Substitutions in a nanobody directed at a cyanobacterial response regulator receiver protein

The target was a response regulator receiver protein from Cyanophyceae. The binding site combined a helical surface, bearing both hydrophobic and charged side chains, with neighboring loops. All structures and binding effects described here, however plausible, were computed and not measured.

Target sequence: MSLTLVGTVLIVEDSPSELELMSHYLKESGYNVIKTSGAKEALEQAILQNPDAIVTDVVMPGMSGFELCRSLKKNPATQKLPIVICSSKNLEIDRLWAMKQGADVYITKPYTREQLLRAIKSVVI

Starting nanobody (VHH) sequence: EVQLVESGGGLVQPGGSLTLSCAASGSDFSAYEMAWYRQAPGKKRELVAGIISDGSTLYMDSVKGRFTISRDNAKNSVYLQMNSLRAEDTAVYYCAADNFEISNYFYWGQGTLVTVSS

Computed backbone of the complex, before any changes:
């Protein structure tokens, strides 16, 4: 029996089917998953739950994933939280903006289970 | 749908300055990420500078220190101040808009020609 402490991942996705898919992949690999459907809920849960990483989409109503990244990096309570962006946006400017906003890893949709897990493992020790 | 109209292009001598303007009409301009691209004859369209809703900017290395992007949300406009112009800056300049809350969709203007020549 394995005693692996894999971690807690907060995921942010306004599409219910995409949220469930990502949650499924992470749970199968032993992560505890906190699901949120928007950036404001994600900000609150990041403070309350102290996750090991956050995965967020960019295109979301109300507050974009880039705005979420900026908010997380400005708050001392969350500024060290590793950020993975998972987005349909795939142009050079999108990656440049992501890095400027403080993202640690950028993966594009559609993604594979392996791509997601590799990205999470790269930021969670 | 957003419509973008560029203006301010023209003929300018090397070392000169020029200000490009982009007027937006349509939806909520303040939510848009704005950028300037350019296309020189025989070359691919390339990114020049970008500005997002909070005023944060980025610049390509070839223009950094010479060009300044800015926006005026009250006037639904974005600007590109071009200083110390060089012959290699000759191109058609395009304004582009993207709204991260709605879609992955870029809107483009028709372009304005800048010619840097003695």
């Amino acid at each position: 029996m394995s005693l692996t402490l894999v971690g807690t991942v907060l995921i942010v996705e306004d599409s219910p089917s995409e949220l469930e898919l990502m949650s499924h992949y992470l749970k199968e690999s032993g992560y505890n998953v906190i699901k949120t459907s928007g950036a404001k809920e994600a900000l609150e849960q990041a403070i309350l739950q102290n996750p090991d990483a956050i995965v967020t989409d960019v295109v979301m109503p109300g507050m974009s994933g880039f705005e979420l990244c900026r908010s997380l990096k400005k708050n001392p309570a969350t500024q060290k939280l590793p950020i993975v962006i998972c987005s349909s946006k795939n142009l050079e400017i999108d990656r440049l903006w992501a890095m400027k906003q403080g993202a640690d890893v950028y993966i594009t949709k559609p993604y594979t289970r392996e791509q997601l897990l590799r990205a999470i493992k790269s930021v969670v020790i | 749908e957003v419509q973008l109209v560029e203006s301010g292009g023209g003929l300018v001598q090397p070392g000169g300055s020029l200000t490009l303007s982009c007027a937006a009409s349509g939806s909520d301009f303040s939510a848009y990420e704005m950028a300037w691209y350019r296309q020189a004859p025989g070359k691919k369209r390339e990114l020049v500078a970008g500005i997002i809703s909070d005023g944060s900017t980025l610049y390509m290395d070839s223009v950094k220190g010479r060009f300044t992007i800015s926006r005026d949300n009250a006037k639904n406009s974005v600007y590109l101040q071009m200083n110390s112009l060089r012959a290699e800056d000759t191109a058609v300049y395009y304004c582009a808009a993207d709204n991260f809350e709605i879609s992955n969709y870029f809107y483009w203007g028709q372009g304005t020609l800048v010619t840097v020549s003695s």

Residues were numbered sequentially along each chain, without an antibody numbering scheme. In the starting model, binder residues E33 in CDR1 and I52 and L58 in CDR2 surrounded target W97. Also in CDR2, D54 formed a salt bridge with target R70, and T57 made a backbone hydrogen bond to target K100. Framework L47 rested on target I93. In CDR3, F100 lay against target V58, F66 and K89, and F106 against target L91 and I93. Each variant was compared with its parent, the best design up to that point, and all substitutions were in the binder.

Introducing E33->L in CDR1 and D54->R in CDR2 produced a decline in predicted binding. The variant could not be placed reliably on the target. An arginine at 54 would exchange the salt bridge with target R70 for a likely repulsion, but its effect could not be separated from that of replacing E33 beside target W97.

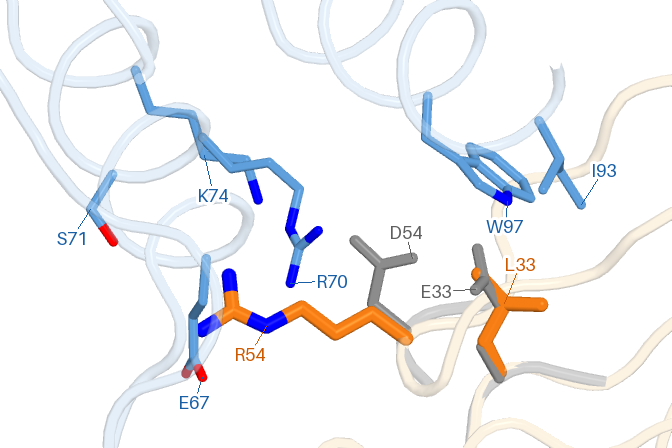
E33->L and D54->R laid onto the parent's pose near target R70 and W97, with old side chains in gray, new ones in orange and target residues in blue. These views use one predicted model apiece and draw its polar contacts as dashes; some don't hold up in repeat predictions, and the text doesn't count them.

The CDR3 substitution S103->G amounted to a loss for modelled binding. The serine had only grazed target V59, and the variant had no dependable pose. So light a contact did not explain the result, although glycine may have loosened the loop.

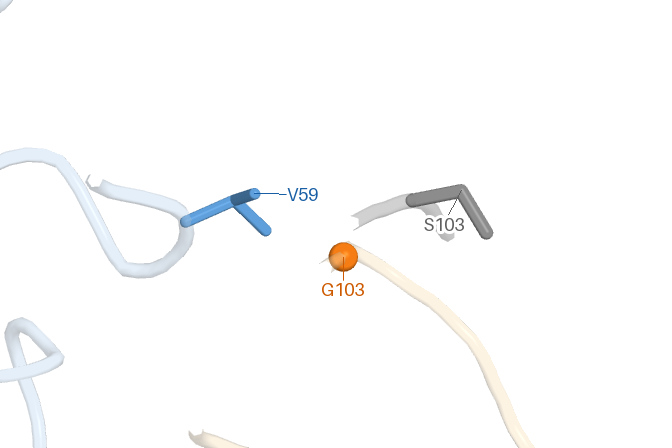
S103->G beside target V59.

D98->G and I102->T were assessed together in CDR3, and the computed verdict was a loss. D98 had formed a salt bridge with target K89 while lying near the like charge of target D94, and I102 had only brushed target V59. The variant's binding mode was uncertain, and neither substitution could be singled out.

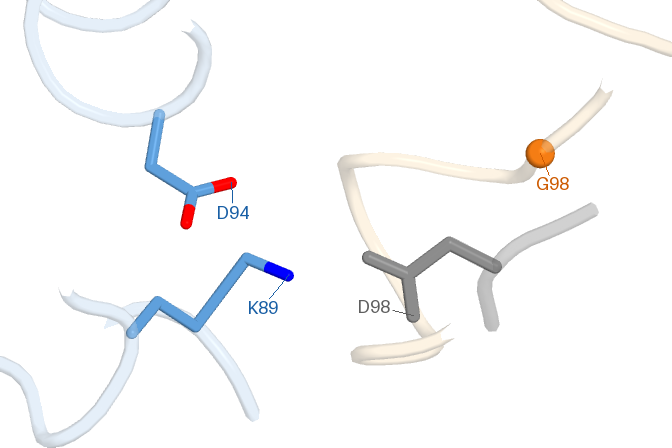
D98->G with target K89 and D94.

With G50->V in CDR2 and S103->P in CDR3 introduced, predicted affinity fell. The original residues had made marginal contact with target W97 and V59, respectively, and no reliable complex emerged for the variant. Added bulk at 50 or a constrained backbone at 103 might have disturbed the loops.

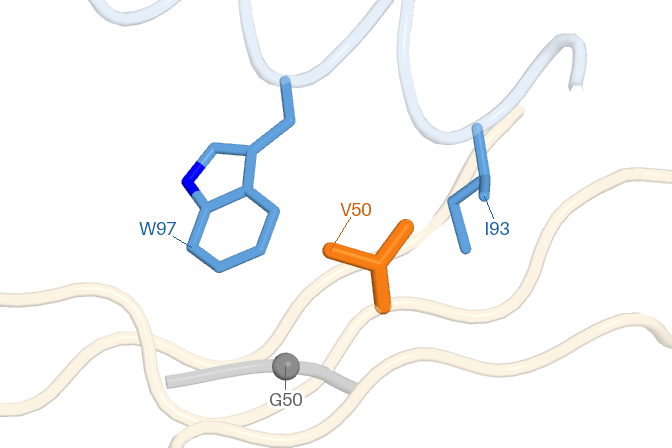
G50->V near target I93 and W97.

Introduced into CDR3, E101->V was a setback for predicted binding. The glutamate had rested against target G62, close to the like charge of target E67. Any relief of that repulsion apparently failed to compensate for the change, and without a trustworthy pose the cause remained unclear.

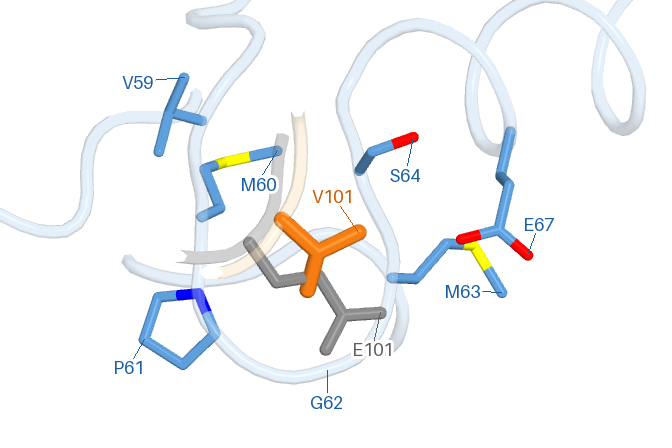
E101->V with target V59 through S64 and E67.

Introducing I52->M in CDR2 gave an improvement in predicted binding. Isoleucine had packed against target W97, whereas methionine reached both W97 and F66. Its longer, flexible, nonpolar side chain probably fitted these two aromatic residues better. This variant became the parent.

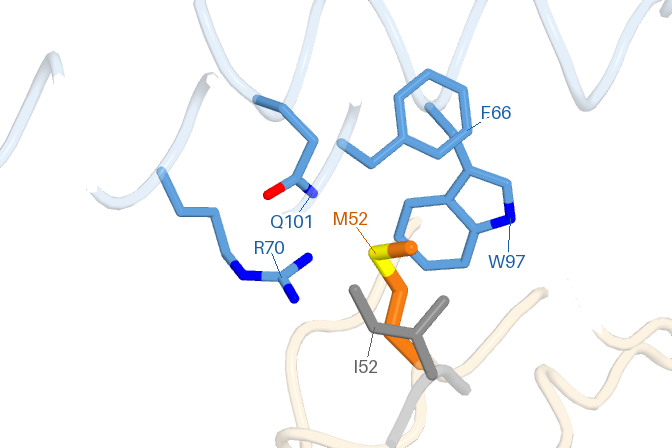
I52->M among target F66, R70, W97 and Q101.

At the same position, M52->D represented a loss for computed binding. Aspartate kept the contact with target W97 but not that with F66, suggesting that a short, charged side chain suited this aromatic patch poorly.

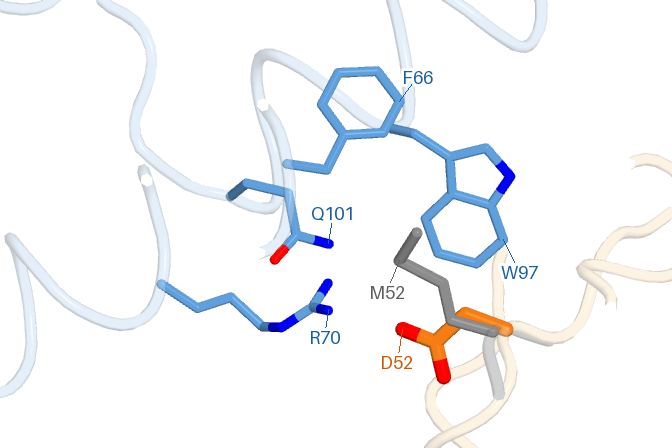
M52->D with target F66, R70, W97 and Q101.

For the CDR3 pair D98->G and S103->Q, the computed verdict was a large loss. Glycine removed the charged side chain near target K89 and D94, while glutamine enlarged a residue that had only skimmed target V59 and K89. No convincing pose was obtained. Both variants containing D98->G had fared badly, but each carried a second substitution.

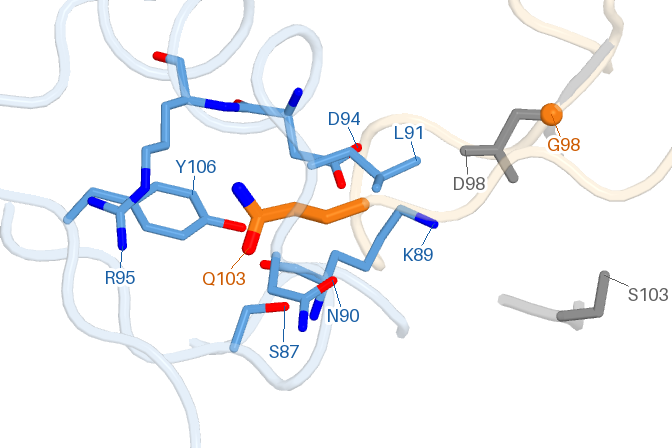
S103->Q and D98->G laid onto the parent's pose near target K89, L91 and D94.

With M52->L introduced into CDR2, modelled affinity fell. Like the original isoleucine, leucine contacted target W97 without reaching F66. Hydrophobicity alone therefore seemed insufficient, and the unbranched length of methionine was the likelier advantage.

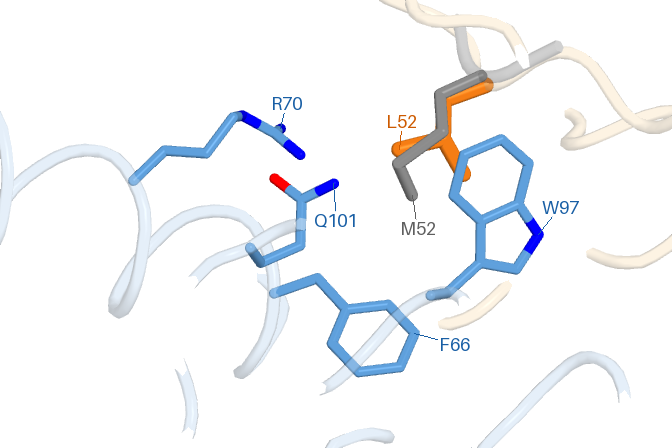
M52->L with target F66, R70, W97 and Q101.

Introduced into CDR2, L58->N was a major setback for predicted binding. In the parent, leucine lay against target L96 and W97, and the variant could not be positioned with confidence. A polar amide was presumably a poor replacement on this hydrophobic stretch of helix.

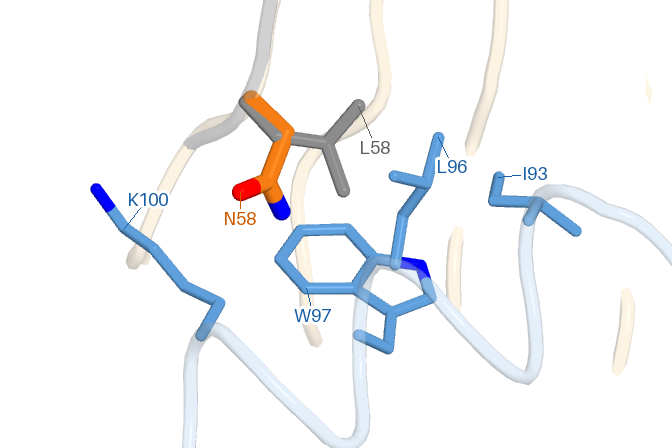
L58->N laid onto the parent's pose beside target I93, L96, W97 and K100.

Introducing N104->W in CDR3 led to a steep decline in predicted binding. The asparagine had made only light contact with target V59, S88 and K89. The much larger indole may not have fitted beside these loops, although the variant gave no reliable structure in which to check this.

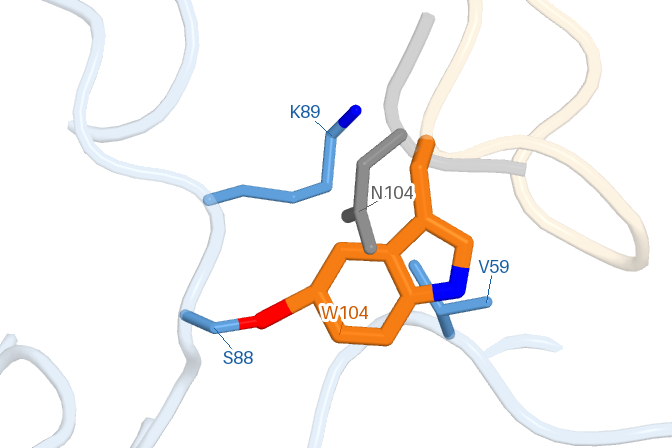
N104->W with target V59, S88 and K89.

Taken together, M52->T and L58->F in CDR2 were a loss for modelled binding. Residue 52 exchanged target F66 and W97 for R70, while residue 58 kept target W97 but traded L96 for K100. Binder E33 gained a salt bridge with target R70, against which binder D54 no longer packed. Binder F100 and N104 gained packing against target W97 and V59, respectively. These additions apparently did not offset the lost hydrophobic contacts, and the effect of L58->F alone remained unknown.

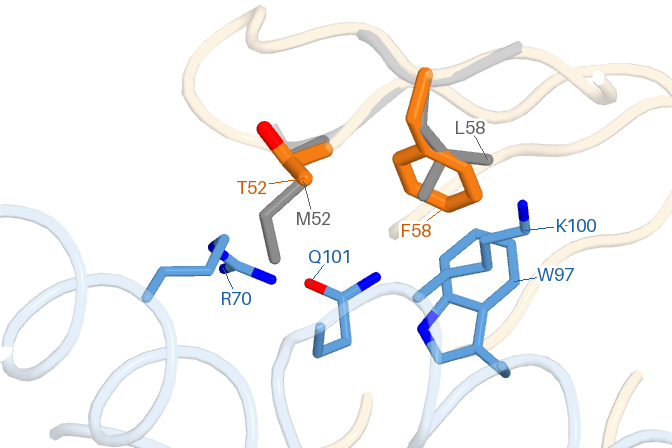
L58->F and M52->T near target R70, W97, K100 and Q101, with the parent laid onto the variant's pose.

When M52->E was evaluated in CDR2, the predicted result was a large loss. Methionine had engaged target F66 and W97, whereas the glutamate variant had no well-defined placement. Since the two side chains are of similar length, the position appeared to need nonpolar character as well as reach.

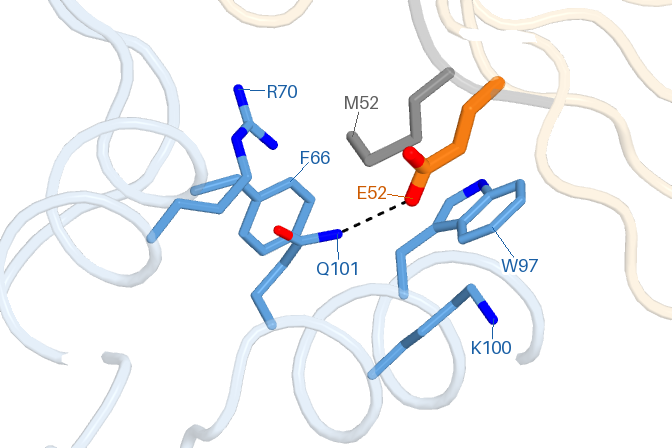
M52->E among target F66, R70, W97, K100 and Q101.

With D98->R introduced into CDR3, predicted affinity rose. Aspartate had paired with target K89 and lain near the like charge of target D94. Arginine reversed this arrangement, bridging to D94 while lying near K89. Target K89 also gained backbone hydrogen bonds with binder F100 and S103 and a hydrogen bond with binder N104. In CDR2, D54 lost its packing against target R70, and T57 its backbone hydrogen bond to target K100. Because one attraction and one repulsion remained, the benefit may have come from the new bonds around K89. This variant, carrying M52 and R98, became the parent.

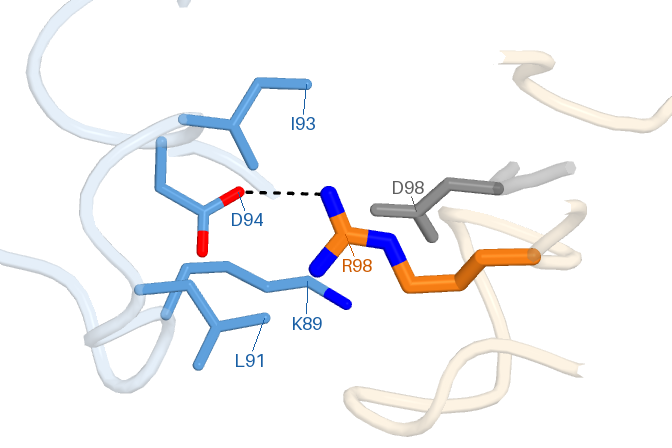
D98->R with target K89, L91, I93 and D94.

Introduced together, I51->V in CDR2 and F106->H in CDR3 were roughly neutral for predicted binding. Either residue at 51 only grazed target W97. Phenylalanine at 106 had covered target L91 and I93, whereas histidine made no persistent contact. Target K89 lost its packing with binder F100 and its hydrogen bonds with binder S103 and N104, but gained a backbone hydrogen bond with binder I102. Binder F100 and E101 also picked up target S64 and V59, respectively. The gains and losses may have balanced, and the parent was retained.

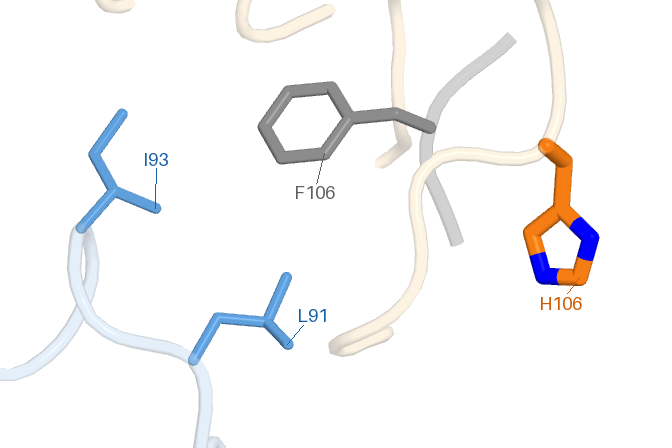
F106->H beside target L91 and I93.

Introducing S56->D in CDR2 and F100->Y in CDR3 yielded an improvement in predicted binding. Aspartate kept the serine's packing against target W97 and added a salt bridge with target K100 and a hydrogen bond to target Q101. Tyrosine preserved the contacts with target V58, F66 and K89, including the backbone hydrogen bond, and extended them to V59. Binder T57 regained its backbone hydrogen bond to target K100, and binder L58 reached target I93. Both charge complementarity and broader aromatic packing plausibly helped, but neither substitution was tested alone. Both were carried forward.

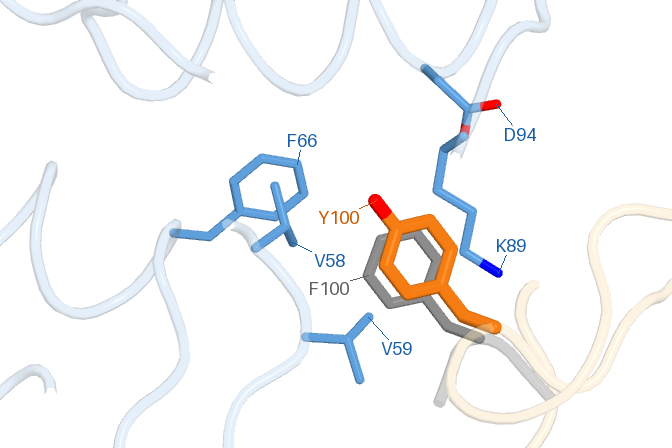
F100->Y among target V58, V59, F66, K89 and D94.

The best design overall combined I52->M, S56->D, D98->R and F100->Y. Its predicted binding was far better than that of the starting nanobody, and its interface was modelled with moderate confidence.

Final sequence: EVQLVESGGGLVQPGGSLTLSCAASGSDFSAYEMAWYRQAPGKKRELVAGIMSDGDTLYMDSVKGRFTISRDNAKNSVYLQMNSLRAEDTAVYYCAARNYEISNYFYWGQGTLVTVSS

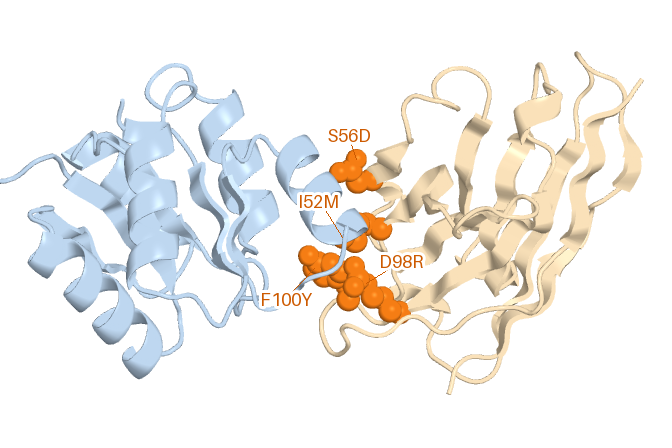
The whole final complex, with the target in pale blue, the binder in pale orange and the side chains that differ from the start as orange spheres.

Overall, the predictions favored hydrophobic packing around target W97, bordered by matched polar groups. Methionine was the best residue tried at binder position 52, although the final model retained only its contact with target W97 and not that with F66. Leucine suited position 58, where it spanned target I93, L96 and W97. Binder L47, M60 and F106 extended the nonpolar surface, and binder E33 hydrogen-bonded to target W97. Arginine was preferred at 98, opposite target D94, with binder S103 and N104 hydrogen-bonding to target K89. An aspartate at 56 facing target K100 and Q101 and a tyrosine at 100 against target V58, V59, F66 and K89 were favored as a pair. The predictions argued against acidic or branched residues at 52, a polar amide at 58, valine at 101, glycine at 103 and a bulky aromatic at 104, and they suggested caution even at CDR3 positions that scarcely met the target.